# Side-chain replacements in a minibinder against a DUF1617 family protein

The site on this DUF1617 family protein from Shouchella clausii posed a problem of mixed chemistry. Acidic and basic side chains lay among aliphatic and aromatic ones on a mostly helical surface, so a binder had to cover the nonpolar patches without stranding the charges beside them. All structures and outcomes below came from computation: they are plausible predictions that no experiment has checked.

Target sequence: MQVKIKYAYLNATADLFYQMPARGKRSRHLVRVIKVIDERLKLIDEQKMELIKEHSHLNEDGEPKVIKTEDGEHFDIKDLEAFKKDIDELMNESLVIDGGDYEETLLTVKDILLNTDREFQGKEAVLYNYLCEQFEQC

Starting minibinder, 68 residues: NEDDYFYSIREAFIMKLNIAVRKLFKGLDSVFFVKLRYILNSNPDLSQEELIKLAIKLVKEELKEQEQ

The two are predicted to dock like this:
Amino acid sequence: MQVKIKYAYLNATADLFYQMPARGKRSRHLVRVIKVIDERLKLIDEQKMELIKEHSHLNEDGEPKVIKTEDGEHFDIKDLEAFKKDIDELMNESLVIDGGDYEETLLTVKDILLNTDREFQGKEAVLYNYLCEQFEQC
Amino acid sequence: NEDDYFYSIREAFIMKLNIAVRKLFKGLDSVFFVKLRYILNSNPDLSQEELIKLAIKLVKEELKEQEQ
Repeated sequence: MQVKIKYAYLNATADLFYQMPARGKRSRHLVRVIKVIDERLKLIDEQKMELIKEHSHLNEDGEPKVIKTEDGEHFDIKDLEAFKKDIDELMNESLVIDGGDYEETLLTVKDILLNTDREFQGKEAVLYNYLCEQFEQC
Repeated sequence: NEDDYFYSIREAFIMKLNIAVRKLFKGLDSVFFVKLRYILNSNPDLSQEELIKLAIKLVKEELKEQEQ
């Protein structure tokens, strides 16, 4: 069994799994998936900060320069289209969780996800459907 | 004019704060960091100083709970 989750959805996925009620074995397996997601989110944060630095004008300390506009403060991005492209490429990458040692964990989380009584609406319903599709593709 | 794709100063600060907490405090697990990110992002009106205070408060509460 193998599950793929786009980087763009990882934060919301961790939140959804964190909020799922579970006890005993089911809780342990949810925590294992949350750990895998969090470890990847750490790397993604570092990659995002590096992209910001690469695409920004730098201040005298070598950090991304900040400017004010009528919309507030933001980074002084040299080429916004190039930055958007690199960010989109990063966030369209996927976390891949292979079965192997995670086989029981993925099957347990799939069962939790597909059989929940929790109601979802709006953006959370879109995320829920996406996750169901990813766990069912195995 | 080009506001659709900004990583705002606030978002970048929250990322840096999360990284700093991971480096400075031991004994915190992945469930805590998911909670931390969620709570910090859920408070859009907090200043950078207020976000730091909130993160420290959450760290202290978490470490106290782990003693039980």

Each trial was built on and compared with the baseline, the best design up to that point. Replacements always refer to the binder, and were discarded unless described as kept.

## Trial 1: N18Y

Binder N18, in helix 1, only grazed target D45. In silico, N18Y lowered affinity sharply. The variant had no reliable placement on the target, possibly because an aromatic ring was too bulky for this margin of the interface.

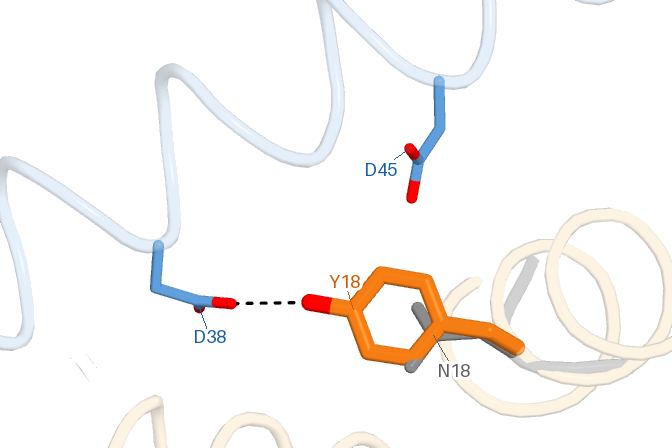
N18Y near target D38 and D45, with the old side chain gray, the new one orange and target residues blue. Throughout, dashed lines are the polar contacts of just the one model drawn; the discussion ignores those that don't recur across predictions.

## Trial 2: R37E

Binder R37, in helix 2, formed a salt bridge with target D45 and both hydrogen-bonded to and lay against target N11. The binder with R37E was predicted to fall far short of the baseline. No dependable complex emerged. Reversing the charge probably turned attraction to D45 into repulsion.

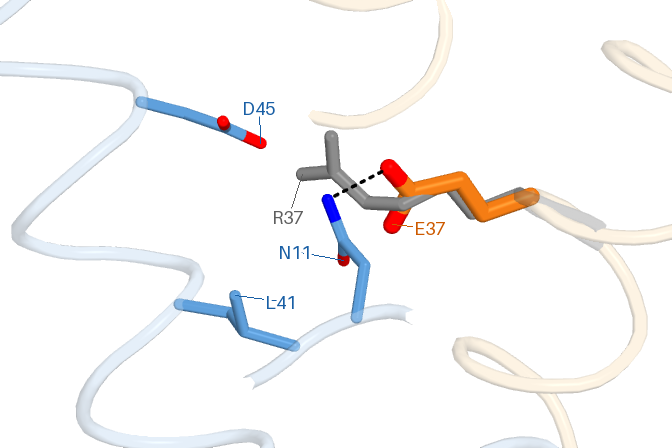
R37E with target N11, L41 and D45.

## Trial 3: R22E

Binder R22, in helix 1, paired with target D38 and rested against target K42. With R22E, predicted affinity worsened greatly. E22 did form a salt bridge with K42, but binder R37 left target N11 and D45 for D38 and L41. The new ion pair apparently could not compensate for disrupting the original charge network.

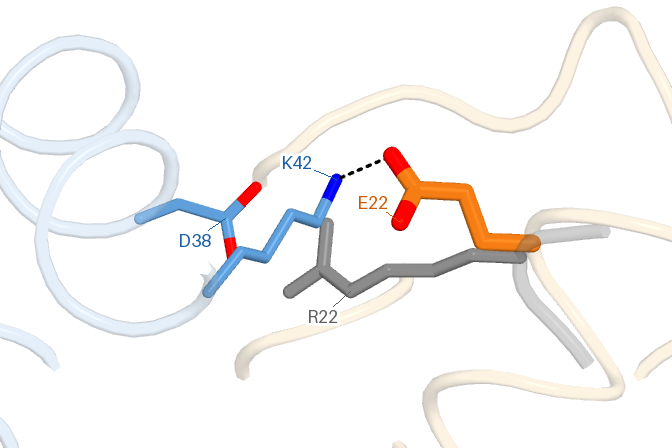
R22E with target D38 and K42.

## Trial 4: M15K, K35M and Y38N

Binder M15 lay against target D45, K48 and M49, while binder K35 touched target Y18 and binder Y38 touched target D15. Set against the baseline, this variant showed far inferior modelled binding. Its position on the target was uncertain. A lysine beside target K48 or the loss of the tyrosine ring could have hurt, but the effects were not separable.

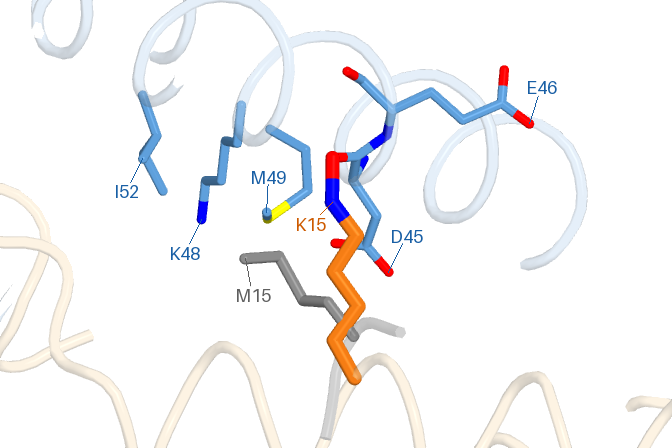
M15K with target D45, E46, K48, M49 and I52.

## Trial 5: E2N

Binder E2, in the N-terminal loop, had no persistent target contact. In silico, E2N left affinity essentially unaltered. N2 also stayed free, although binder I19 picked up a contact with target E46. The charge at position 2 seemed to matter little.

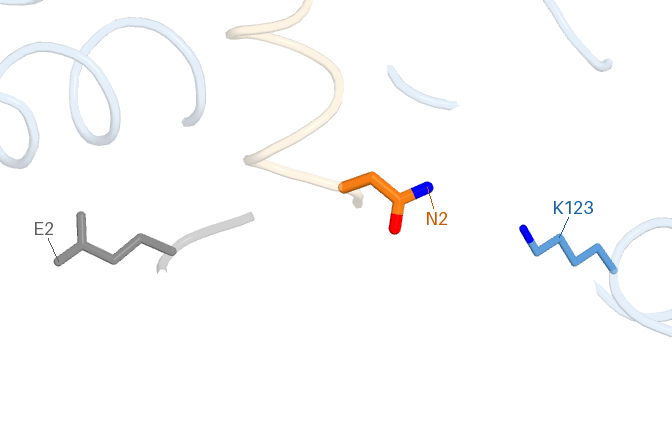
E2N with target K123, the old binder superimposed on the new pose.

## Trial 6: V31A

Binder V31, in helix 2, nestled against target Y18 and the target's own V31. The binder with V31A was predicted to underperform the baseline. Alanine kept neither contact, and binder R37 lost its hydrogen bond to target N11 while gaining contacts with D38 and L41. A lone methyl group was probably too short to reach this nonpolar patch.

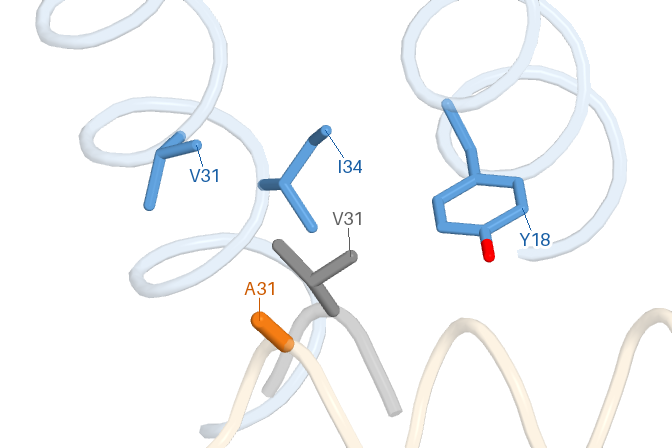
V31A with target Y18, V31 and I34.

## Trial 7: R37Y

Binder R37 linked target N11 and D45. With R37Y, computed affinity worsened. Tyrosine still lay against N11 but made neither the hydrogen bond nor the salt bridge, and a new pairing of binder K16 with target E63 did not make up the difference. The loss was smaller than with R37E, consistent with a site that preferred a positive charge and tolerated a neutral residue better than an acid.

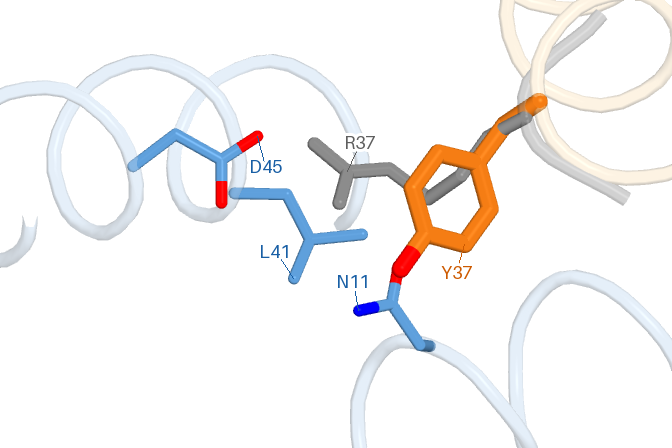
R37Y with target N11, L41 and D45.

## Trial 8: R22H

Binder R22 reached past target K42 to pair with target D38. The R22H variant's predicted binding was far inferior to the baseline's. The model could not place it with confidence. Histidine is shorter than arginine and mostly uncharged at neutral pH, so, like glutamate, it probably could not serve as a partner for D38.

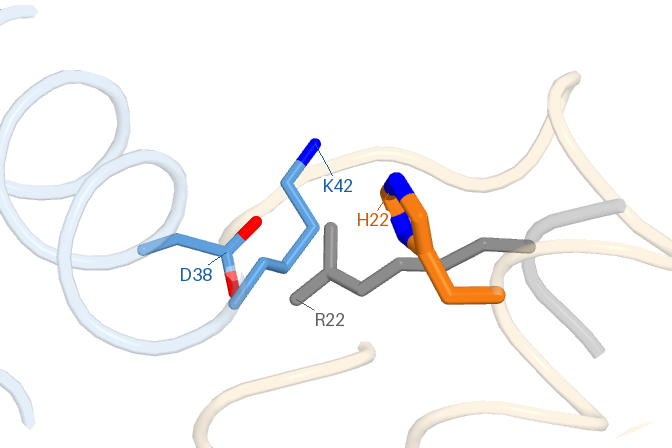
R22H with target D38 and K42.

## Trial 9: E2L, A12K and S30L

Binder E2 had no lasting contact, and binder A12 sat against target F75. Binder S30 touched target K35 and D38, hydrogen-bonding to the latter. In silico, the three replacements together reduced affinity severely. No trustworthy arrangement was found. Two small interface residues had grown and a hydroxyl was gone, so crowding or a lost hydrogen bond was plausible, though no single replacement could be blamed.

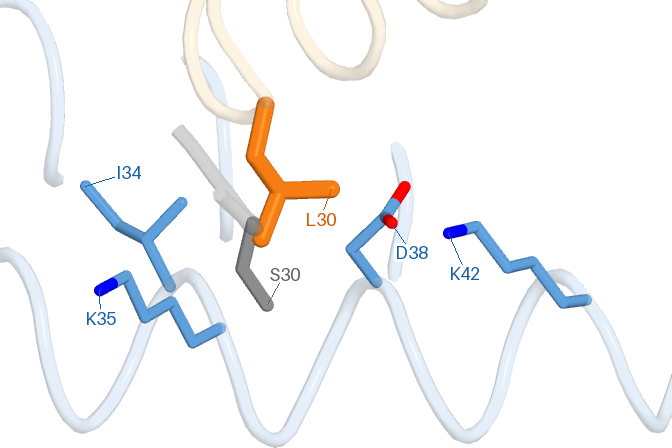
S30L with target I34, K35, D38 and K42.

## Trial 10: V34A

Binder V34, in helix 2, covered target A14 and Y18. The binder with V34A was expected to bind less well than the baseline. Alanine merely brushed target D15 and I34. Binder R37 shifted its packing from target N11 to L41, and binder F6 and Y7 gained contacts with target M91 and K84, respectively. As at position 31, removing valine's branches likely left a nonpolar patch underfilled.

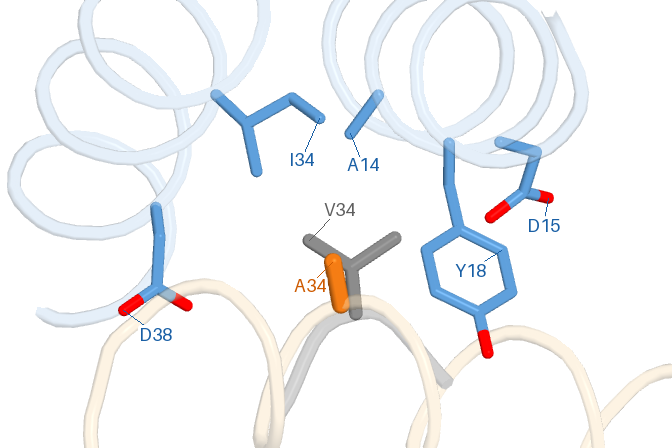
V34A with target A14, D15, Y18, I34 and D38.

## Trial 11: K16V

Binder K16, in helix 1, lay along target M49. With K16V, predicted affinity dropped steeply. The complex was poorly defined. Lysine's long methylene chain may have offered a reach that valine lacked, and valine is also a poorer helix former, but the contacts alone did not explain so large a loss.

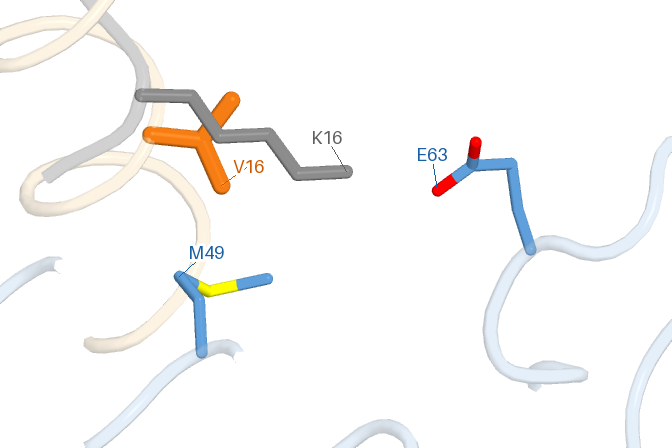
K16V with target M49 and E63.

## Trial 12: K16Y, R22G and V31N

Binder K16 touched target M49, binder R22 engaged target D38 and K42, and binder V31 met target Y18 and V31. Against the baseline, the variant's modelled binding was much weaker. It found no convincing placement. All three positions had been sensitive to single replacements, so any of them could have contributed.

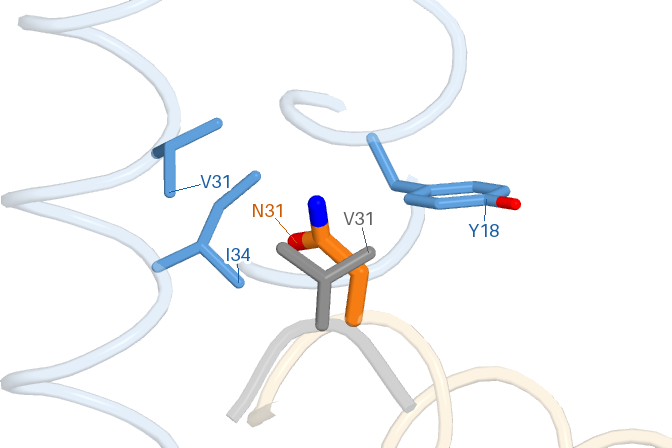
V31N with target Y18, V31 and I34.

## Trial 13: I9H, K35M and R37Q

Binder I9 rested on target strand residues V66, E73, H74 and F75. Binder K35 touched target Y18, and binder R37 linked target N11 and D45. In silico, this combination lowered affinity greatly. The binding geometry was unresolved. Losing the charge at position 37 fitted the earlier results, although a polar ring at position 9 or the methionine might also have been costly.

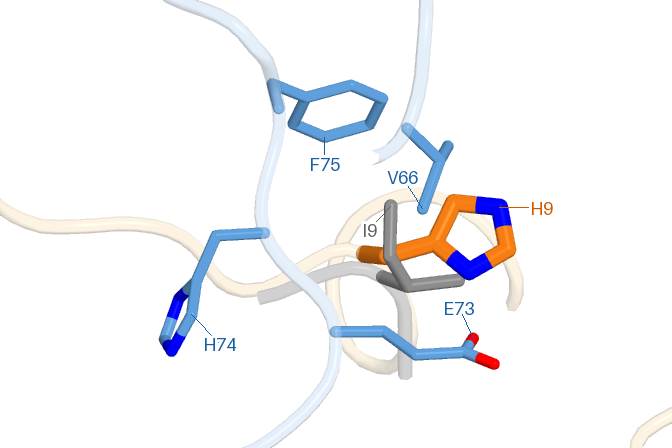
I9H with target V66, E73, H74 and F75.

## Trial 14: M15F

Binder M15, in helix 1, fitted against target D45, K48 and M49. The binder with M15F was predicted to trail the baseline by a wide margin. No reliable complex formed in the model. Both side chains are nonpolar, so shape was the likelier problem: methionine can bend between neighbours where a rigid ring cannot.

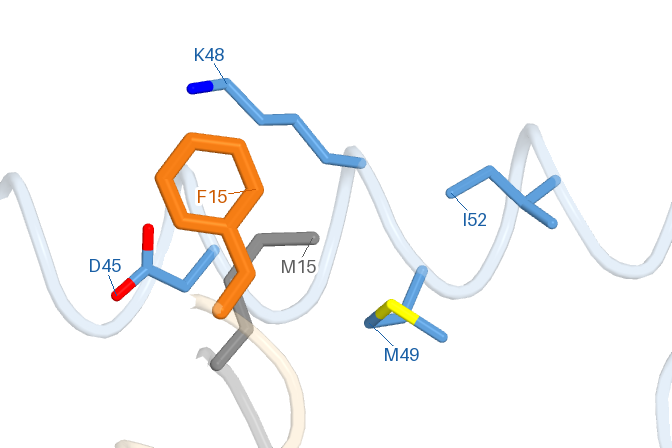
M15F with target D45, K48, M49 and I52.

## Trial 15: Y5W, F6A and R22S

Binder Y5 touched target K84, binder F6 had no stable contact, and binder R22 paired with target D38 beside K42. With these replacements, computed affinity worsened.

W5 held no contact, A6 met target F83, and S22 kept K42 without the salt bridge. Binder I19, S30 and F33 gained contacts with target E46, I34 and K42, respectively, while binder K35 left target Y18 and binder R37 left target N11. The missing ion pair was a plausible cause but was not isolated, and the loss was milder than with R22E or R22H.

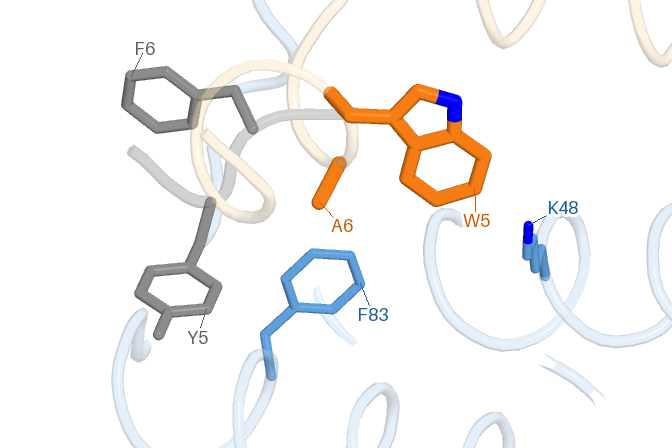
Y5W and F6A with target K48 and F83, the old binder superimposed on the new pose.

## Trial 16: V31W, V34L and R37A

Binder V31 and V34 flanked target Y18, also touching target V31 and A14, respectively, while binder R37 engaged target N11 and D45. This variant's predicted binding was far inferior to the baseline's. Its docking was uncertain. The larger side chains may have overfilled the patch, but the simultaneous loss of arginine prevented a firm conclusion.

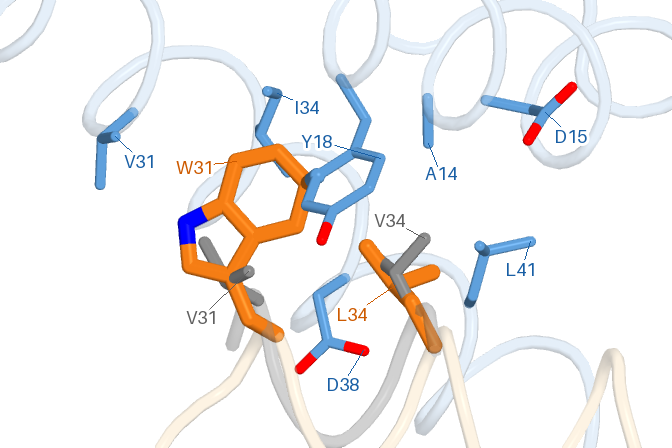
V34L and V31W with target A14, D15, Y18, V31, I34, D38 and L41.

## Trial 17: Y7V

Binder Y7, in the loop before helix 1, leaned on target F83. In silico, Y7V raised affinity substantially. V7 settled against target I52 instead, and binder E11 gained a salt bridge with target K48. The compact aliphatic side chain may have let this end of the binder seat more snugly. Y7V was kept in the new baseline.

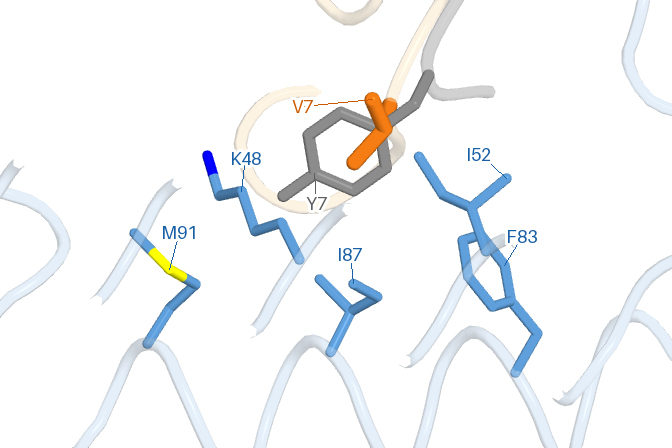
Y7V with target K48, I52, F83, I87 and M91.

## Trial 18: D3A, F6Y and F33H

In the Y7V baseline, binder D3 had no lasting contact, binder F6 lay against target L80 and F83, and binder F33 skimmed target D38. The binder with all three replacements was predicted to outbind the baseline. A3 stayed free, Y6 only grazed F83, H33 still skimmed D38, and binder V34 gained a contact with D38. These contacts did not explain the gain or single out its source. All three were kept.

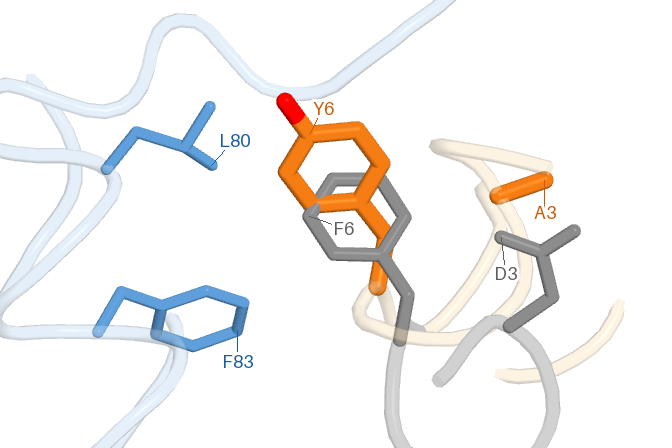
F6Y and D3A with target L80 and F83.

## The resulting design

The best design carried D3A, F6Y, Y7V and F33H. It had a confidently modelled interface and was predicted to bind far better than the starting design.

Final sequence: NEADYYVSIREAFIMKLNIAVRKLFKGLDSVFHVKLRYILNSNPDLSQEELIKLAIKLVKEELKEQEQ

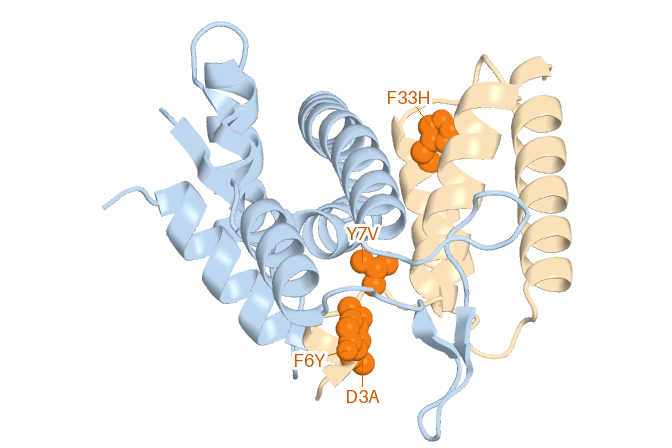
The whole final complex, with the target pale blue, the binder pale orange and side chains that differ from the start as orange spheres.

## What this target wants from a binder

The predictions favored long, positively charged side chains opposite the target's acids: binder R22 for target D38 and binder R37 for target D45. The latter salt bridge persisted in the final design, whereas the contacts with target N11 did not. Binder E11 complemented target K48.

Nonpolar contacts appeared to depend on fit. The predictions favored valines at binder positions 31 and 34 around target Y18, flexible M15 and long K16 beside target M49, and compact V7 against target I52. Binder I9 and A12 at target F75, S30 at target D38, K35 at target Y18 and Y38 at target D15 also stayed in the interface, but were only replaced in combinations, leaving their individual needs uncertain.

The predictions argued against acids or neutral residues at binder positions 22 and 37, alanine at 31 or 34, valine at 16, phenylalanine at 15 and tyrosine at 18. They favored preserving these helical contacts and making changes in the N-terminal loop, where the largest predicted gain arose.